Designing a minibinder for a Bacillota cation:proton antiporter regulatory subunit

Target sequence: MQVNITDLPGVGKKISFVNANNKKMVLIIHHTGKRELYFFEDDDDDAIFCFELTSEETKLLASQLLGATFEPLETEKLERVNMARNQYLVEWIDVAKHSRLAGMKVSDFRKRIPEGVTLIGIFRHDDLMVHPEPDAILETTDTIMVVGKRESMQNFVGQCKGKGKVN

Starting binder: DDVERRRLLFFILLPVRRRRGGGVRRVTLLVAVDAEYTRNKKTGKERLRLELNFLDDDDDDDDIDFTDEALDIIAEVQPESLRILRAQ

A model of the two together, with the target as the first chain:
Amino acid sequence: MQVNITDLPGVGKKISFVNANNKKMVLIIHHTGKRELYFFEDDDDDAIFCFELTSEETKLLASQLLGATFEPLETEKLERVNMARNQYLVEWIDVAKHSRLAGMKVSDFRKRIPEGVTLIGIFRHDDLMVHPEPDAILETTDTIMVVGKRESMQNFVGQCKGKGKVN
Amino acid sequence: DDVERRRLLFFILLPVRRRRGGGVRRVTLLVAVDAEYTRNKKTGKERLRLELNFLDDDDDDDDIDFTDEALDIIAEVQPESLRILRAQ
Repeated sequence: MQVNITDLPGVGKKISFVNANNKKMVLIIHHTGKRELYFFEDDDDDAIFCFELTSEETKLLASQLLGATFEPLETEKLERVNMARNQYLVEWIDVAKHSRLAGMKVSDFRKRIPEGVTLIGIFRHDDLMVHPEPDAILETTDTIMVVGKRESMQNFVGQCKGKGKVN
Repeated sequence: DDVERRRLLFFILLPVRRRRGGGVRRVTLLVAVDAEYTRNKKTGKERLRLELNFLDDDDDDDDIDFTDEALDIIAEVQPESLRILRAQ
């Protein structure tokens, strides 16, 4: 792939891509966070299509472009997976009605998270709020999504479930 | 046992910060994702657990700090894994 990067003063960056089939695409990254994708036919100077992305939509698209592919693992790779040492877990933690988490600010929750655990987001009303604002408040019925090392995560999840209930 | 279990094993690339020796570097690491779906047959409760196994190289004692981009990727991988596993 041939790539050419040009600064556009007052606008952002222009990145031109030419793939192995000699198809051209131009990406404009605006200082505002907006992205524009322009697609071209072989000999045409005019784009045939423009696709706009917000900064958030760009994160979603980029994650798919970088992310999971379903591939059968060959035996050799399966052995490497089984022997992997650095295991991290992604867990969902429900904010129960009488949980100490209920009513807590995200900023306070982040201060109380043990080392090795990271907050991904808050799932509320069928929507995942990734990178939640520090002033956001955890509510009952929320589910928080976290990632961390296996040992740290297992202890943390157990503490949240056990200590959050009164009987 | 009244629990259904299903698994999905796949690769992703995660951009992370890695502390190694005297510095912190932004690197993209290959990660094997082991997604395990369970459903309680009596209550209908579902659970998706993702294990992220870094297949990188040499010293596994390095601290991994997830970049915002890595967290975005994980946030997208989880619902897609659930969708695929439910359809099995």

All structures and binding outcomes here come from computation, not experiment.

What happens if the starting binder receives A32L and D72N? A32, on its second strand, touches target V81, while D72, on its helix, hydrogen-bonds to target H131. The pair is predicted to be deleterious. Both contacts survive, so they do not explain the result; added bulk or lost charge could be responsible.

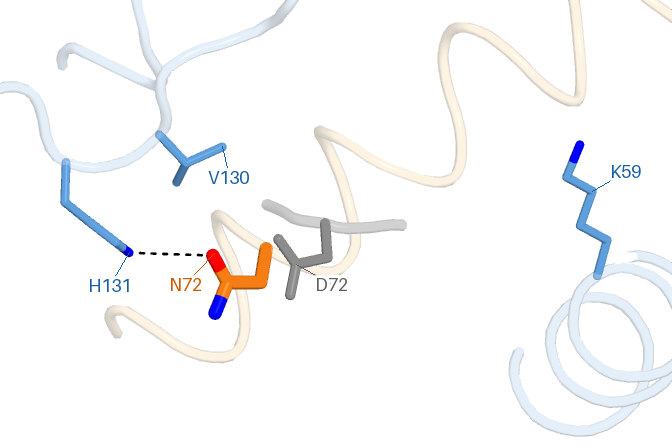
D72N near target K59, V130 and H131, with the old side chain gray, the new one orange and target residues blue. Only one of the repeated predictions is pictured each time, with dashes for its possible hydrogen bonds; the text follows the consensus of the predictions, so the two can differ.

How do L50K and F66Y fare? L50, on the third strand, rests against target V90 and shares a backbone hydrogen bond with it. F66, on the fourth, contacts target Y88 and V147. This candidate is expected to hurt badly, and no reliable bound arrangement emerges. A charge or a hydroxyl may be costly among these nonpolar groups, though neither edit is isolated.

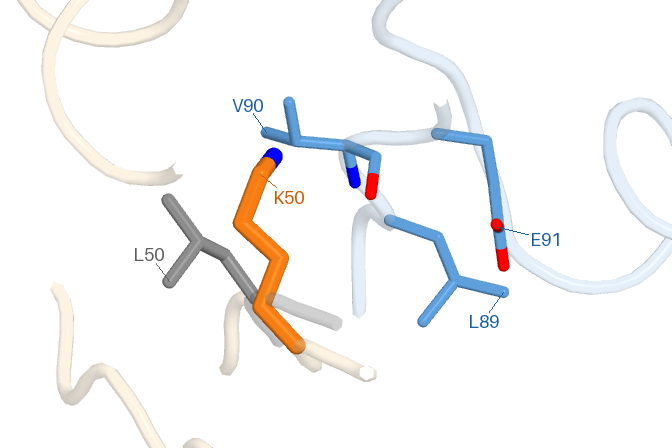
L50K, overlaid on the earlier design's pose, with target L89, V90 and E91.

What about L50F with F54H? L50 sits against target V90, and F54, farther along that strand, touches target Y88 and bonds to the backbone of target N86. The prediction is neutral. F50 keeps both interactions with V90, while H54 contacts N86 and Y88 without the backbone bond. Position 50 seems to accept another hydrophobic side chain.

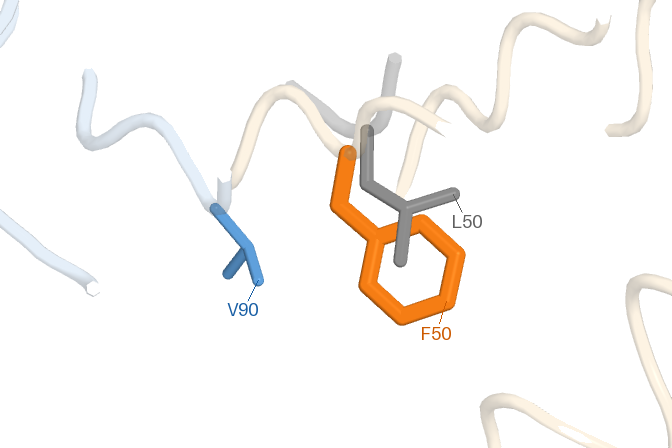
L50F beside target V90.

Do F10R and R47E change anything? F10, on the first strand, grazes target T69 and F70; R47, on the third, has no lasting partner. Together the edits are predicted to be deleterious. Neither new residue holds a contact, the binder shifts, and its L9 leaves target L73. The effect may be indirect, and the starting design remains the current lead.

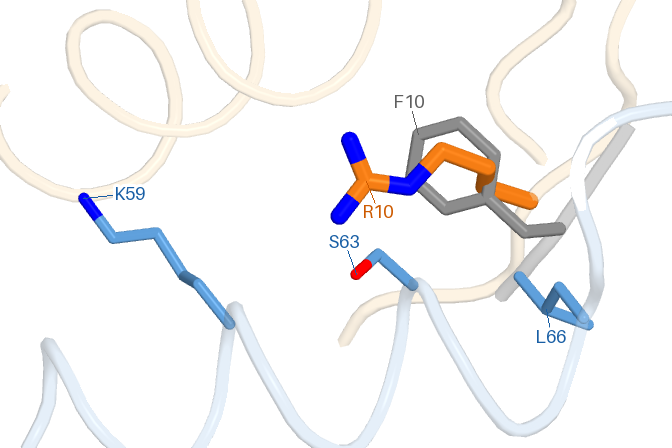
F10R with target K59, S63 and L66, the old binder overlaid on the new pose.

What follows from D63E and Q78S? D63, on the fourth strand, forms a salt bridge with target K149, and Q78, on the helix, lies against target W92 and M145. The combination is predicted to be beneficial and becomes the current lead. E63 gives up the salt bridge, but S78 hydrogen-bonds to W92 while still touching M145, and binder L71 reaches target I120. A smaller residue may seat the helix better, although credit belongs to the pair.

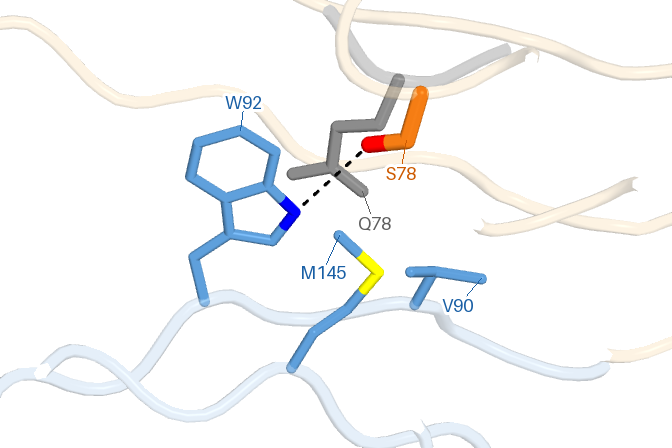
Q78S among target V90, W92 and M145.

Does E80R matter, given that this helix glutamate leans on target F70? Its predicted effect is neutral, and it is not kept. R80 finds no stable partner, suggesting that the F70 contact contributes little.

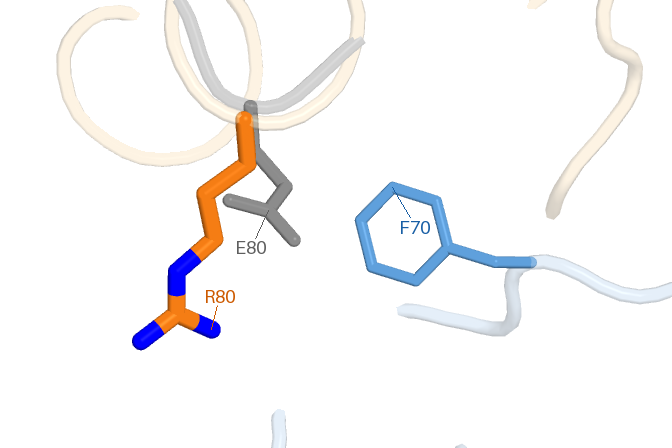
E80R near target F70.

What does F66I do alone? The fourth-strand phenylalanine spans target Y88 and V147. Replacing it is predicted to be strongly deleterious. I66 touches Y88 but misses V147, and the binder's helix loses its L71 contact with target H131 and its S78 bond to target W92. Hydrophobicity alone seems insufficient: the site probably needs the ring's reach and shape, and the earlier F66Y candidate gives no support to adding a hydroxyl.

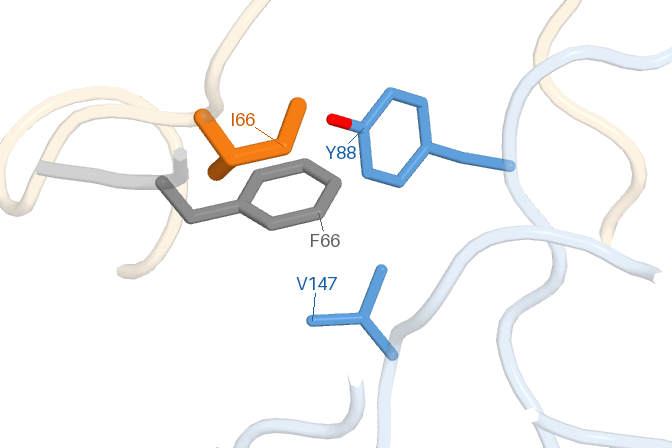
F66I with target Y88 and V147.

How does the current lead respond to D60E and E80Y? D60, in a loop, brushes target R85 and K149, while E80 meets target F70. The candidate is expected neither to help nor to hurt, and is set aside. Neither replacement makes a steady contact. The pose moves and binder S78 loses its bond to target W92, so that bond appears dispensable here.

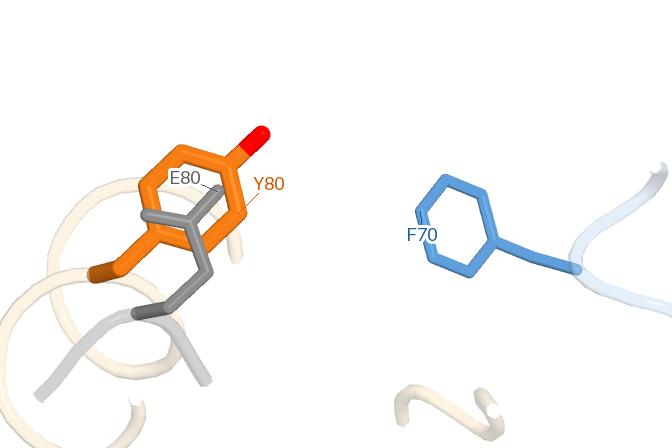
E80Y near target F70.

What comes of L82Y, at a helix position with no consistent target contact? This edit is expected to help, and it joins D63E and Q78S in the current lead. Y82 lies against target W92, and binder P79 gains contact with target M145. The longer aromatic side chain probably covers tryptophan surface that leucine could not reach.

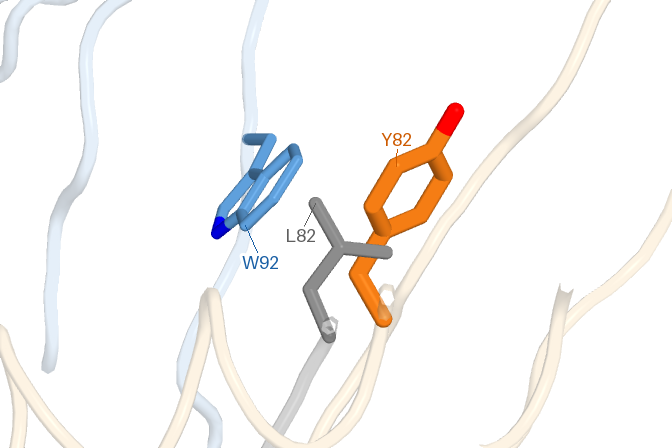
L82Y beside target W92.

What of the loop edits D57V and D60P? D57 has no regular partner, and D60 only skims target N86. They are predicted to be neutral and are not retained. V57 now skims N86, while P60 holds no contact. Both positions probably lie too far out to matter much.

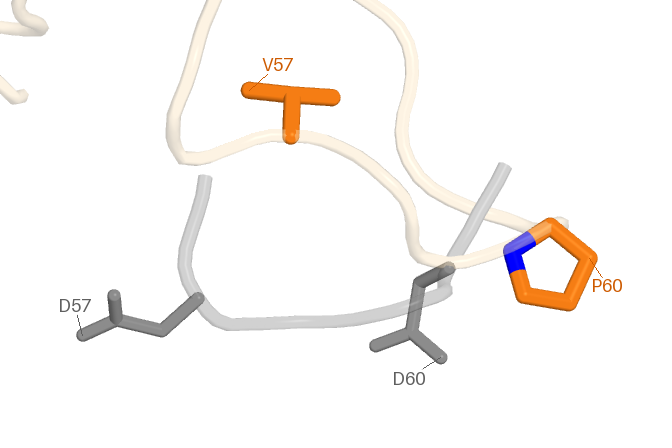
D57V and D60P, with the old binder overlaid on the new pose and no target residue close enough to draw.

How do R7S and S78A compare with the current lead? R7, on the first strand, makes no lasting contact; S78 touches target W92 and M145 and hydrogen-bonds to W92. A deleterious effect is predicted. S7 remains unengaged, A78 keeps only the packing against W92, and binder P79 loses both W92 and M145. Serine may position this turn of helix better than alanine, though R7S could contribute.

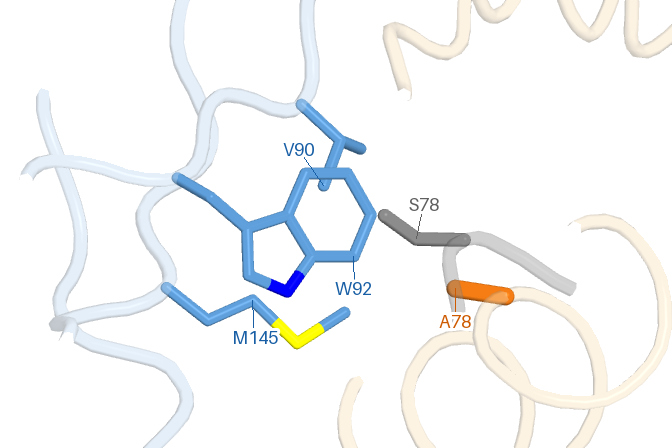
S78A among target V90, W92 and M145.

What is the effect of P79L, where the helix proline nestles against target W92, F123 and M145? The edit is expected to hurt. L79 keeps F123 and reaches target L128, but leaves W92 and M145. Binder L71 and A75 also lose target I120 and V130. Proline's compact, rigid ring probably lets the helix fit more closely.

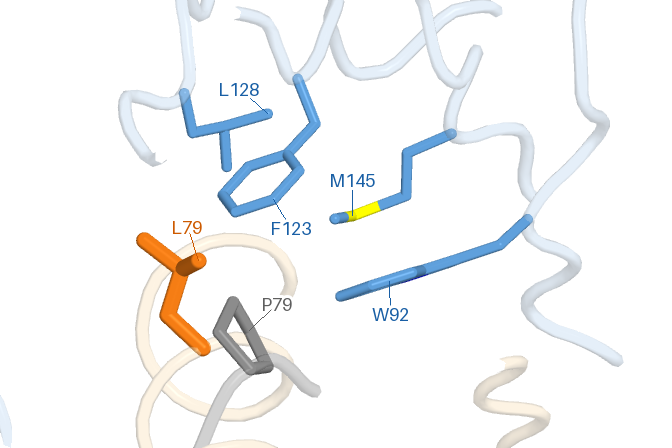
P79L with target W92, F123, L128 and M145.

Does I74L make a difference at a helix position touching target V90 and I120? It comes out neutral in the prediction, leaving the current lead unchanged. L74 keeps both partners and adds target V147, while binder L71 loses I120. This hydrophobic patch seems to accept either isomer.

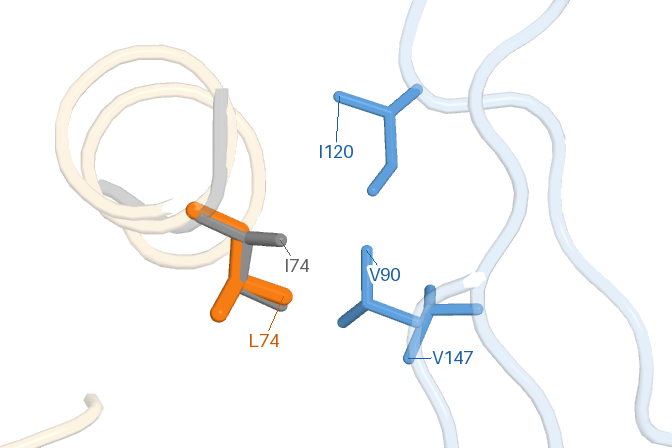
I74L with target V90, I120 and V147, the old binder overlaid on the new pose.

What happens with D72S, which replaces the helix aspartate bonded to target H131? It is predicted to be deleterious. S72 still bonds to H131, but binder S78 and P79 lose target M145 and W92, respectively. Asparagine also kept the bond in an unfavorable candidate, so the negative charge may matter beyond hydrogen bonding.

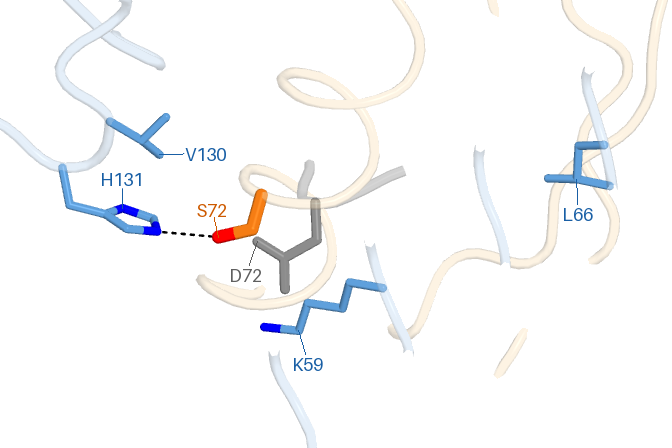
D72S near target K59, L66, V130 and H131.

And I73E with E80A? These helix residues touch target L66 and F70, respectively. The predicted result is neutral, so neither is adopted. The binder shifts: E73 grazes target K59, A80 and binder E76 rest against it, and binder R83 forms a salt bridge with target E56. These new contacts may offset the lost ones.

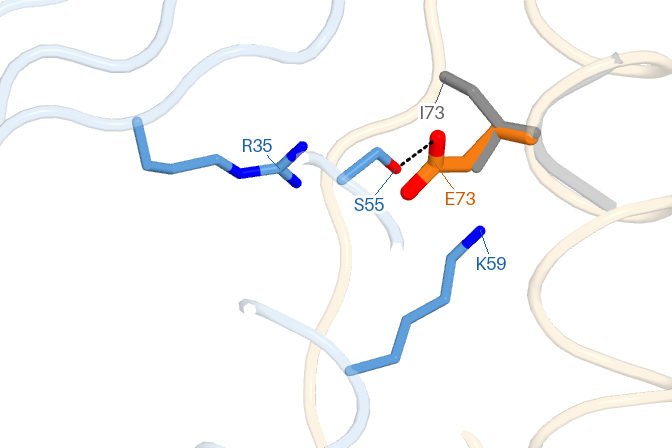
I73E with target R35, S55 and K59, the old binder overlaid on the new pose.

The best design overall carries D63E, Q78S and L82Y. It is predicted to bind better than the start, with a confidently modelled interface.

Final binder: DDVERRRLLFFILLPVRRRRGGGVRRVTLLVAVDAEYTRNKKTGKERLRLELNFLDDDDDDDEIDFTDEALDIIAEVSPESYRILRAQ

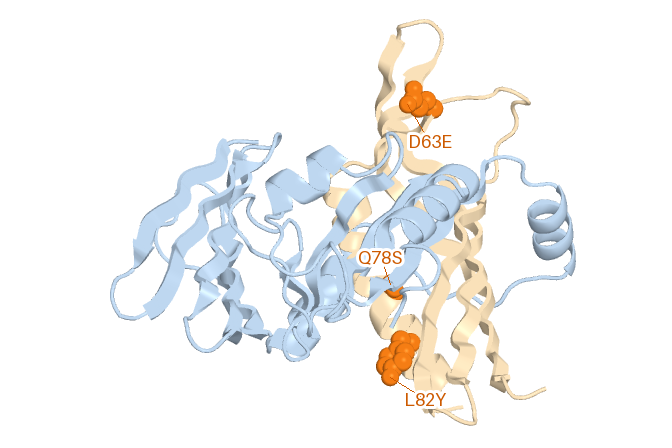
The final complex, with the target pale blue, the binder pale orange and side chains that differ from the start as orange spheres.

The predictions favor a binder that pairs its backbone at L50, L52 and F54 with target V90, Y88 and N86, then covers the neighboring hydrophobic surface. Binder position 66 is best left as phenylalanine, spanning target Y88 and V147. Around target V90, position 50 appears to take leucine or phenylalanine, and position 74 isoleucine or leucine. At target W92 and M145, the preferred binder cluster is a small polar S78, a compact P79 and an aromatic Y82, with the evidence for serine coming only from paired edits. Aspartate is favored at binder position 72, opposite target H131, whereas positions 57, 60 and 80 look permissive.

The edits to avoid, on these predictions, are F66I, P79L and D72S, along with the combination of L50K and F66Y, which brings polar groups to the hydrophobic center of the interface.